Biochemist: The target is an SRPBCC family protein from Paenibacillus: MRFEMQSVMNSSPEELWRYLSDTRIFRQVAAPLMTFESMDHKGLPANWAEGKSYKLAMRAFGVVPLGHHSITFVAIDEHSRSVKTRETGLLIRSWRHTMKVVVDSNDKTIFRDELDVRNGLLTWPTFVGAYLFFGYRHWRFKRLIDKGVLAEDRE

The starting nanobody, numbered sequentially along its chain, is: EVQLVESGGGLVQPGGSLRLSCAASGVTGSITTMGWFRQAPGKGREFVATHISYSNGVRTNYADSVKGRFTISRDNAGNSVYLQMNSLRAEDTAVYYCLFLIFYRSRRYAVYKYWGQGTQVTVSS

Computed backbone of the complex, before any changes:
Amino acid sequence: MRFEMQSVMNSSPEELWRYLSDTRIFRQVAAPLMTFESMDHKGLPANWAEGKSYKLAMRAFGVVPLGHHSITFVAIDEHSRSVKTRETGLLIRSWRHTMKVVVDSNDKTIFRDELDVRNGLLTWPTFVGAYLFFGYRHWRFKRLIDKGVLAEDRE
Amino acid sequence: EVQLVESGGGLVQPGGSLRLSCAASGVTGSITTMGWFRQAPGKGREFVATHISYSNGVRTNYADSVKGRFTISRDNAGNSVYLQMNSLRAEDTAVYYCLFLIFYRSRRYAVYKYWGQGTQVTVSS
Repeated sequence: MRFEMQSVMNSSPEELWRYLSDTRIFRQVAAPLMTFESMDHKGLPANWAEGKSYKLAMRAFGVVPLGHHSITFVAIDEHSRSVKTRETGLLIRSWRHTMKVVVDSNDKTIFRDELDVRNGLLTWPTFVGAYLFFGYRHWRFKRLIDKGVLAEDRE
Repeated sequence: EVQLVESGGGLVQPGGSLRLSCAASGVTGSITTMGWFRQAPGKGREFVATHISYSNGVRTNYADSVKGRFTISRDNAGNSVYLQMNSLRAEDTAVYYCLFLIFYRSRRYAVYKYWGQGTQVTVSS
């Protein structure tokens, strides 16, 4: 099953693109609905890297374990501001995700998520859960940008 | 180094007005967001207002408690932000902090957050 979700963000496209590459903002935007903890003892790097895989422990509301997931950043294209990922986990067979930063005809910055999920008999429940999660993620990201409360840089 | 200088605080009666100012110096990146937060005695720091500007747009955001009374604005030529506070109430008594978010293309992290030292606003009859 495949869906697309997009939202207008109150930032420049360059700023939004940099926010998407920041691993702390990824975690901040998902919280508290979903929490992700790196299974690497060194934690996550500051930015996602093309060709790298990251193993994460997922929890709903910080307490309900949802298992271990591997996220592979298959492509990070600076020119088109597009990120492609594949996610695999215990209950997820095929998860292909594209994040894009685009500028519409009114010069508004658009954050776009595209998802193609295949999970056998679990495809429909997985699709509904993903749709709700991405809806939350879009709302949360916009709120954090609007209030200037994005995660503080470590420098 | 980036430095933020706040001014305009003071003592005012309920229903009065104050204008806060915050000027940034030493800025080498792009200022993307300017804002005001406040902290009342015994409370955490709370959002008041933000002014977000980007290539083709401006967005202002306000806490519900200050909408219609406070106006955030920016100096188009400079690195200054203002908060016009009208119809002040006792509950507006707090230390007000300015906030600048600065974007750097070449640095490791996308955004750097800078706070002012704070200016006291007291609303008392």

Structural biologist: Every structure and binding effect here is a computational prediction, not a measurement.

Biochemist: The binder's Ile52, in CDR2, rests against target Asn10 and Asp146. Does Ile52→Tyr give the target a stronger partner than the starting design, our reference?

Structural biologist: No, a much weaker one is predicted. No reliable pose emerges; the bulky ring may not fit between those residues.

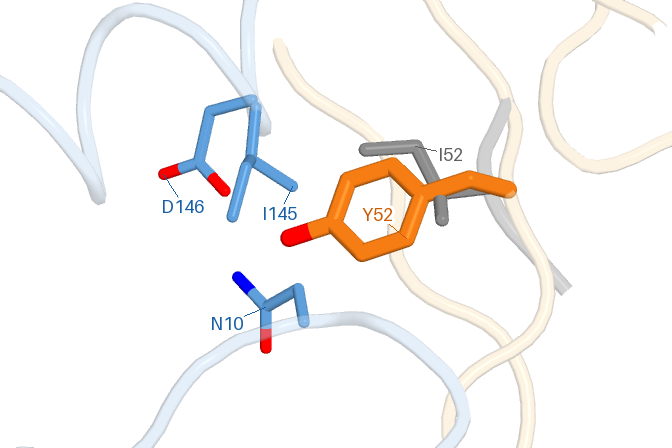
Ile52→Tyr near target Asn10 and Asp146, with the old side chain gray, the new one orange and target residues blue. Throughout, dashed lines are the polar contacts of just the one model drawn; only those that persist from model to model count as bonds in the text.

Biochemist: Ala110 in CDR3 only grazes target Arg18. Does Ala110→Val enhance binding?

Structural biologist: No, predicted binding falls sharply, leaving no dependable pose. So slight a contact hardly explains that, though a branched side chain might disturb the loop.

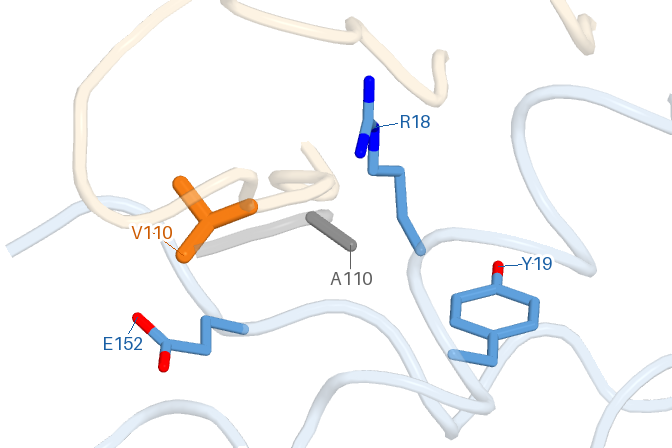
Ala110→Val near target Arg18, Tyr19 and Glu152.

Biochemist: Tyr54 in CDR2 lies on the target loop of Asn10, Ser11 and Ser12. How does Tyr54→Arg affect the thermodynamic favourability of binding?

Structural biologist: It goes down in the prediction, and the binder's placement becomes uncertain. A flexible, charged chain probably covers that loop less well than a flat ring.

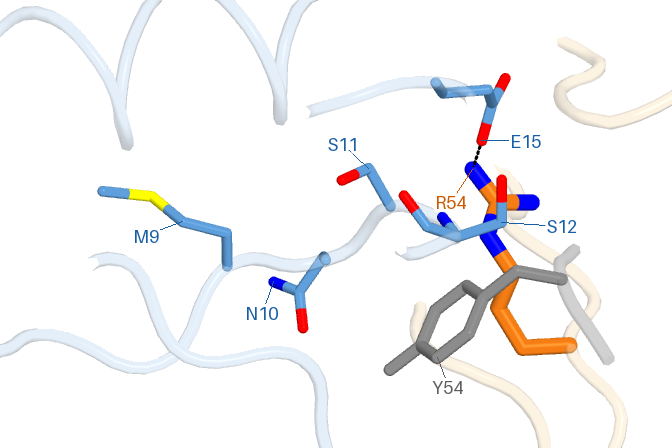
Tyr54→Arg beside target Asn10, Ser11 and Ser12.

Biochemist: I only have budget for improvements. Leu101 in CDR3 sits against target Gly148. Does Leu101→Gly qualify?

Structural biologist: It doesn't; modelled binding goes down. Gly101 makes no lasting contact and the binder shifts, losing Ile52's contact with target Asn10 and Asn56's hydrogen bond to the target's Asn106 backbone. Leucine's bulk probably helps seat the binder.

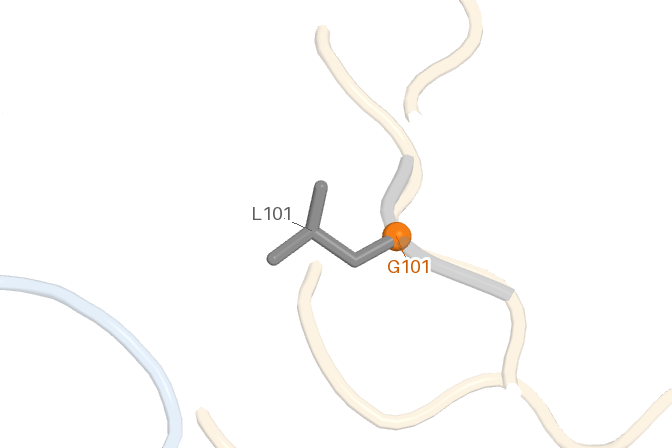
Leu101→Gly, with no target residue near enough to draw.

Biochemist: Phe103 in CDR3 leans on Glu14 and Glu15 in a target helix. Tighter or looser after Phe103→Gly?

Structural biologist: Far looser, by prediction, with no convincing pose. Glycine's flexibility may unsettle CDR3, so the lost contacts need not be the cause.

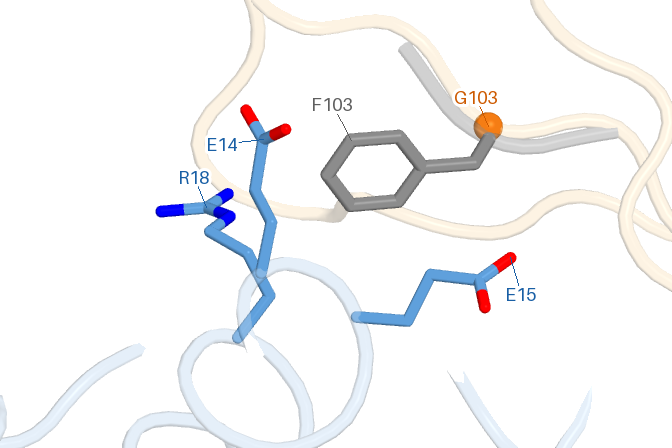
Phe103→Gly beside target Glu14, Glu15 and Arg18.

Biochemist: At that same spot against the glutamates, does Phe103→Tyr make a stronger partner?

Structural biologist: No, it is computed to be much weaker, again without a trustworthy pose. The added hydroxyl might crowd its neighbours, but that is a guess.

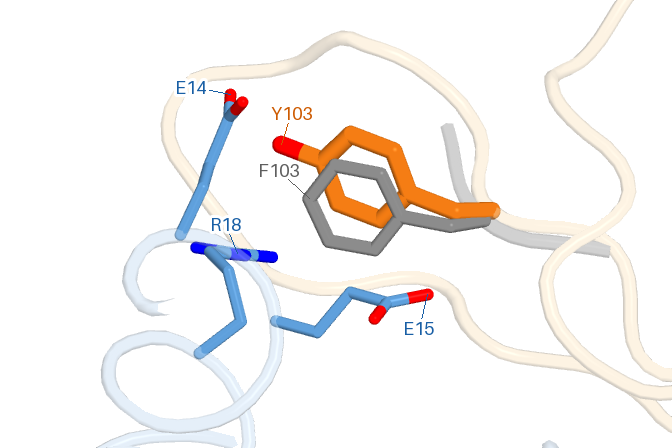
Phe103→Tyr beside target Glu14, Glu15 and Arg18.

Biochemist: Arg105 in CDR3 forms a salt bridge with target Glu14. Does Arg105→Lys enhance binding?

Structural biologist: No, predicted binding is essentially unaltered, so the reference stays. The bridge gives way to a hydrogen bond from Lys105's backbone to target Arg18, suggesting that this particular pairing is replaceable.

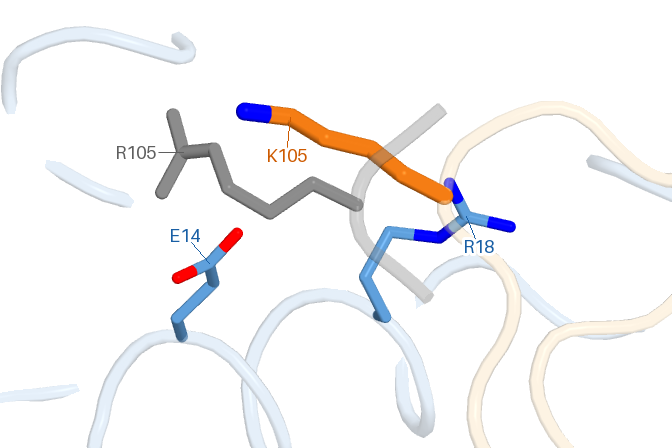
Arg105→Lys near target Glu14 and Arg18.

Biochemist: Back to the binder's Ile52, against target Asn10 and Asp146. What does Ile52→Val do to the favourability of binding?

Structural biologist: It drops steeply in the model, and no clear pose forms. Valine is just one carbon smaller, so together with the tyrosine mutant this suggests a closely fitted site.

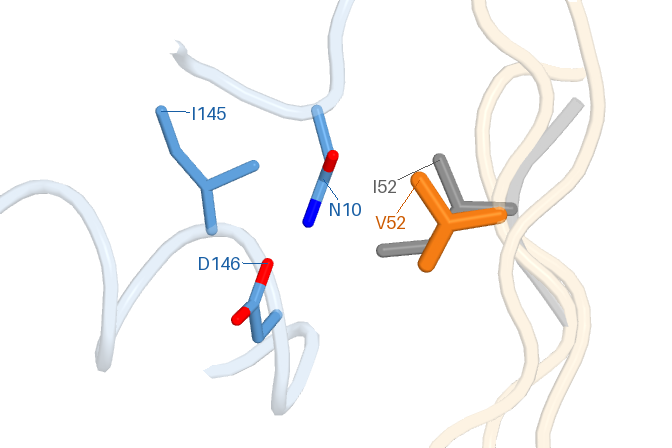
Ile52→Val near target Asn10, Ile145 and Asp146.

Biochemist: Val111 in CDR3 touches target Tyr19. Does Val111→Arg earn a place in my budget?

Structural biologist: It doesn't; predicted binding goes far down, and the pose is unresolved. A long, charged side chain may be hard to accommodate where compact valine fits.

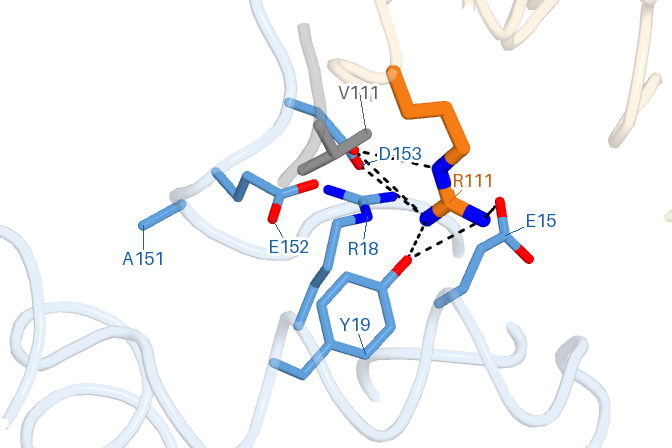
Val111→Arg near target Arg18, Tyr19 and Glu152.

Biochemist: Returning to the binder's Tyr54, on target Asn10, Ser11 and Ser12: tighter or looser after Tyr54→Phe?

Structural biologist: Tighter, as modelled, and this mutant becomes the reference. Phe54 covers the same three residues, so the ring appears to matter and the hydroxyl does not seem needed. Elsewhere, the binder's Tyr109 and the backbone of its Val111 pick up target Arg24, while Asn56 loses its bond to target Asn106.

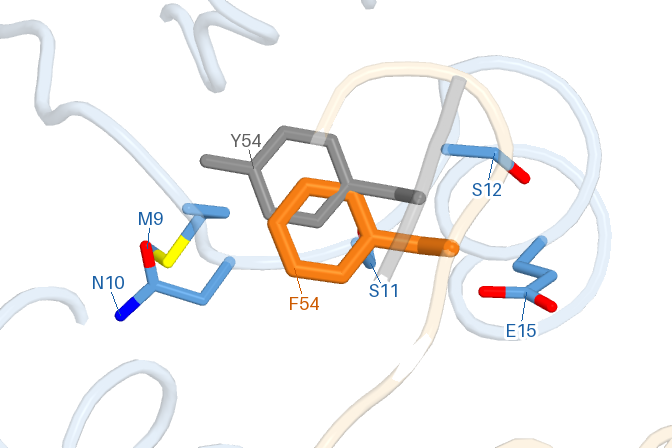
Tyr54→Phe beside target Asn10, Ser11 and Ser12.

Biochemist: Tyr104 in CDR3 just brushes target Arg18. Does Tyr104→Gln give a stronger partner than the new reference?

Structural biologist: No, a far weaker one is expected, with no credible pose. The target contacts don't account for this; perhaps the ring supports CDR3's own shape.

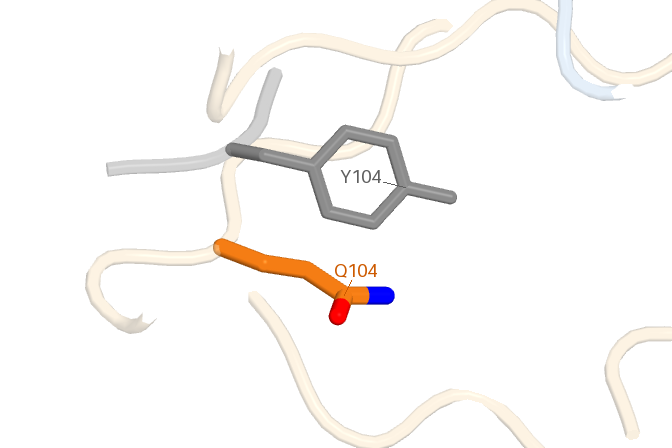
Tyr104→Gln, with no target residue within drawing range.

Biochemist: Gly57 in CDR2 has no stable contact with the target. Does Gly57→Asn enhance binding?

Structural biologist: Yes, it enhances predicted binding and is carried into the reference. Asn57 hydrogen-bonds to Lys108 and the backbone of Asp107 on a target strand, which likely explains the gain: its amide can both donate and accept such bonds. The binder's Leu101 also reaches target Ala151, and Val111 and Tyr112 reach target Glu152. In exchange, binder Asn56, Leu99 and Phe103 let go of target Asp107, Gly148 and Arg18, respectively.

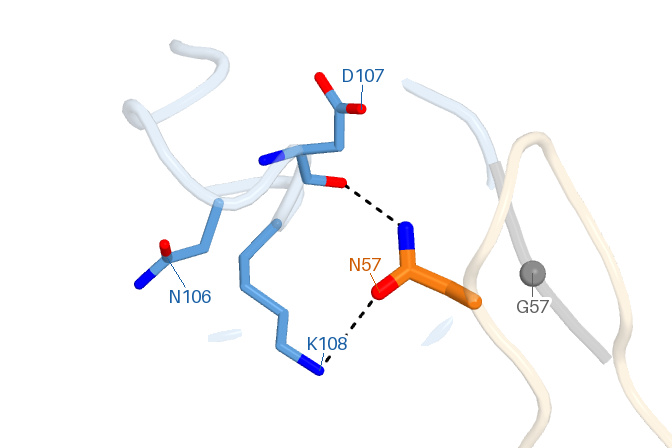
Gly57→Asn beside target Asn106, Asp107 and Lys108.

Biochemist: The binder's Ile52 still meets target Asn10 and Asp146. How is the favourability of binding affected by Ile52→Thr?

Structural biologist: It is computed to go down. Thr52 scarcely reaches target Asn10, while the binder's Asn61 loses its hydrogen bond to the target's Asp146 backbone and Leu101 leaves target Ala151. Like valine, threonine is probably too short to fill the space.

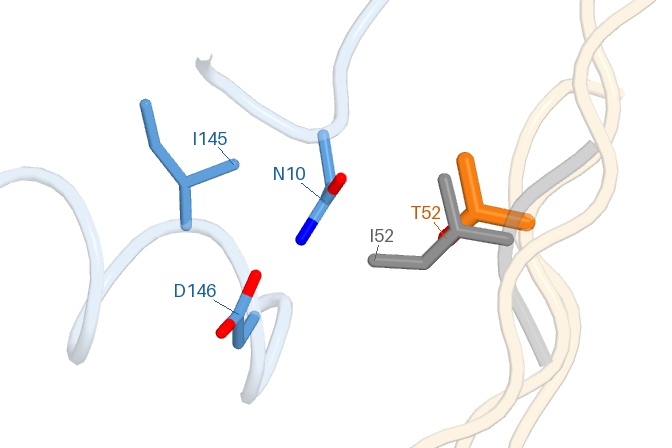
Ile52→Thr near target Asn10, Ile145 and Asp146.

Biochemist: The binder's Asn57 now bonds to target Asp107 and Lys108. Does Asn57→Tyr qualify for the budget?

Structural biologist: It doesn't; predicted binding is about flat, so asparagine stays. Tyr57 hydrogen-bonds to target Asn10 and lies against it and Lys108, and the binder's Leu99 regains target Gly148. However, Phe54 loses target Asn10 and Asn61 loses its bond to target Asp146. The gains and losses seem to cancel.

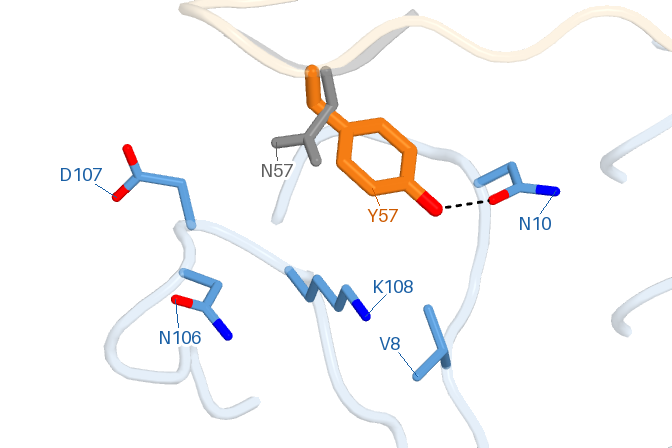
Asn57→Tyr near target Asn10, Asp107 and Lys108.

Biochemist: The binder's Phe103 still rests on target Glu14 and Glu15. Tighter or looser after Phe103→Glu?

Structural biologist: Tighter in the prediction, making this the reference. Glu103 itself only skims target Ser12. The binder's Tyr109 gains target Glu14, Phe37 gains target Lys147 and Leu99 regains target Gly148, while Thr32 leaves target Glu15 and Val111 loses its backbone bond to target Glu152. An acid near two glutamates is an unlikely winner, so the benefit may come from that rearrangement. Evidently the ring is dispensable, at least in this background.

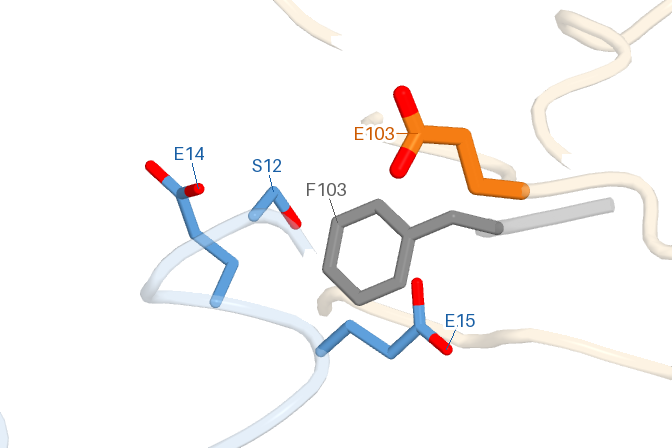
Phe103→Glu near target Ser12, Glu14 and Glu15.

Biochemist: Which design is best overall?

Structural biologist: The one carrying Tyr54→Phe + Gly57→Asn + Phe103→Glu, which has a confidently modelled interface and is predicted to bind far better than the start: EVQLVESGGGLVQPGGSLRLSCAASGVTGSITTMGWFRQAPGKGREFVATHISFSNNVRTNYADSVKGRFTISRDNAGNSVYLQMNSLRAEDTAVYYCLFLIEYRSRRYAVYKYWGQGTQVTVSS

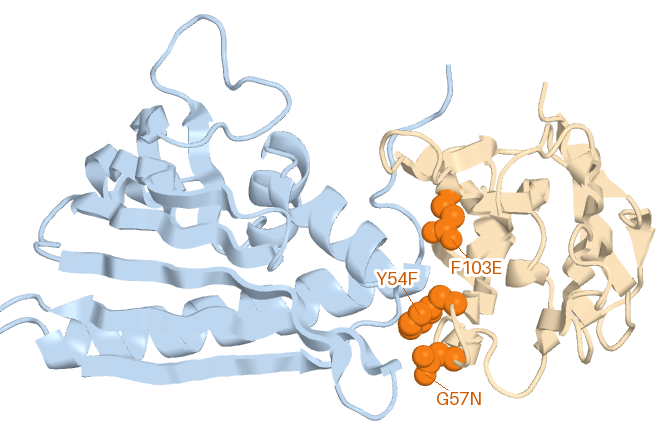
The final complex, with the target pale blue, the binder pale orange and the substituted side chains as orange spheres.

Biochemist: So what does this target want from a binder?

Structural biologist: In CDR2, the predictions favor isoleucine at 52 between target Asn10 and Asp146, phenylalanine at 54 over the Asn10 to Ser12 loop, and a side chain at 57 that can hydrogen-bond, either asparagine or tyrosine. In CDR3, they favor leucine at 101 against target Gly148, glutamate at 103, and arginine or lysine at 105 near the target's Glu14 helix.

The final model also has binder Phe37, Phe47, Thr50 and Asn61 holding the target stretch from Asp146 to Val149, and Val111 through Trp115 lining target Ala151 to Arg154, with a salt bridge from binder Lys113 to target Asp153. Of these, only Val111 is probed by a substitution.

The predictions argue against resizing binder residue 52, arginine at 54 or 111, glycine at 101 or 103, and tyrosine at 103. They also favor keeping Tyr104 and Ala110, which hardly touch the target yet tolerate neither of the replacements tried.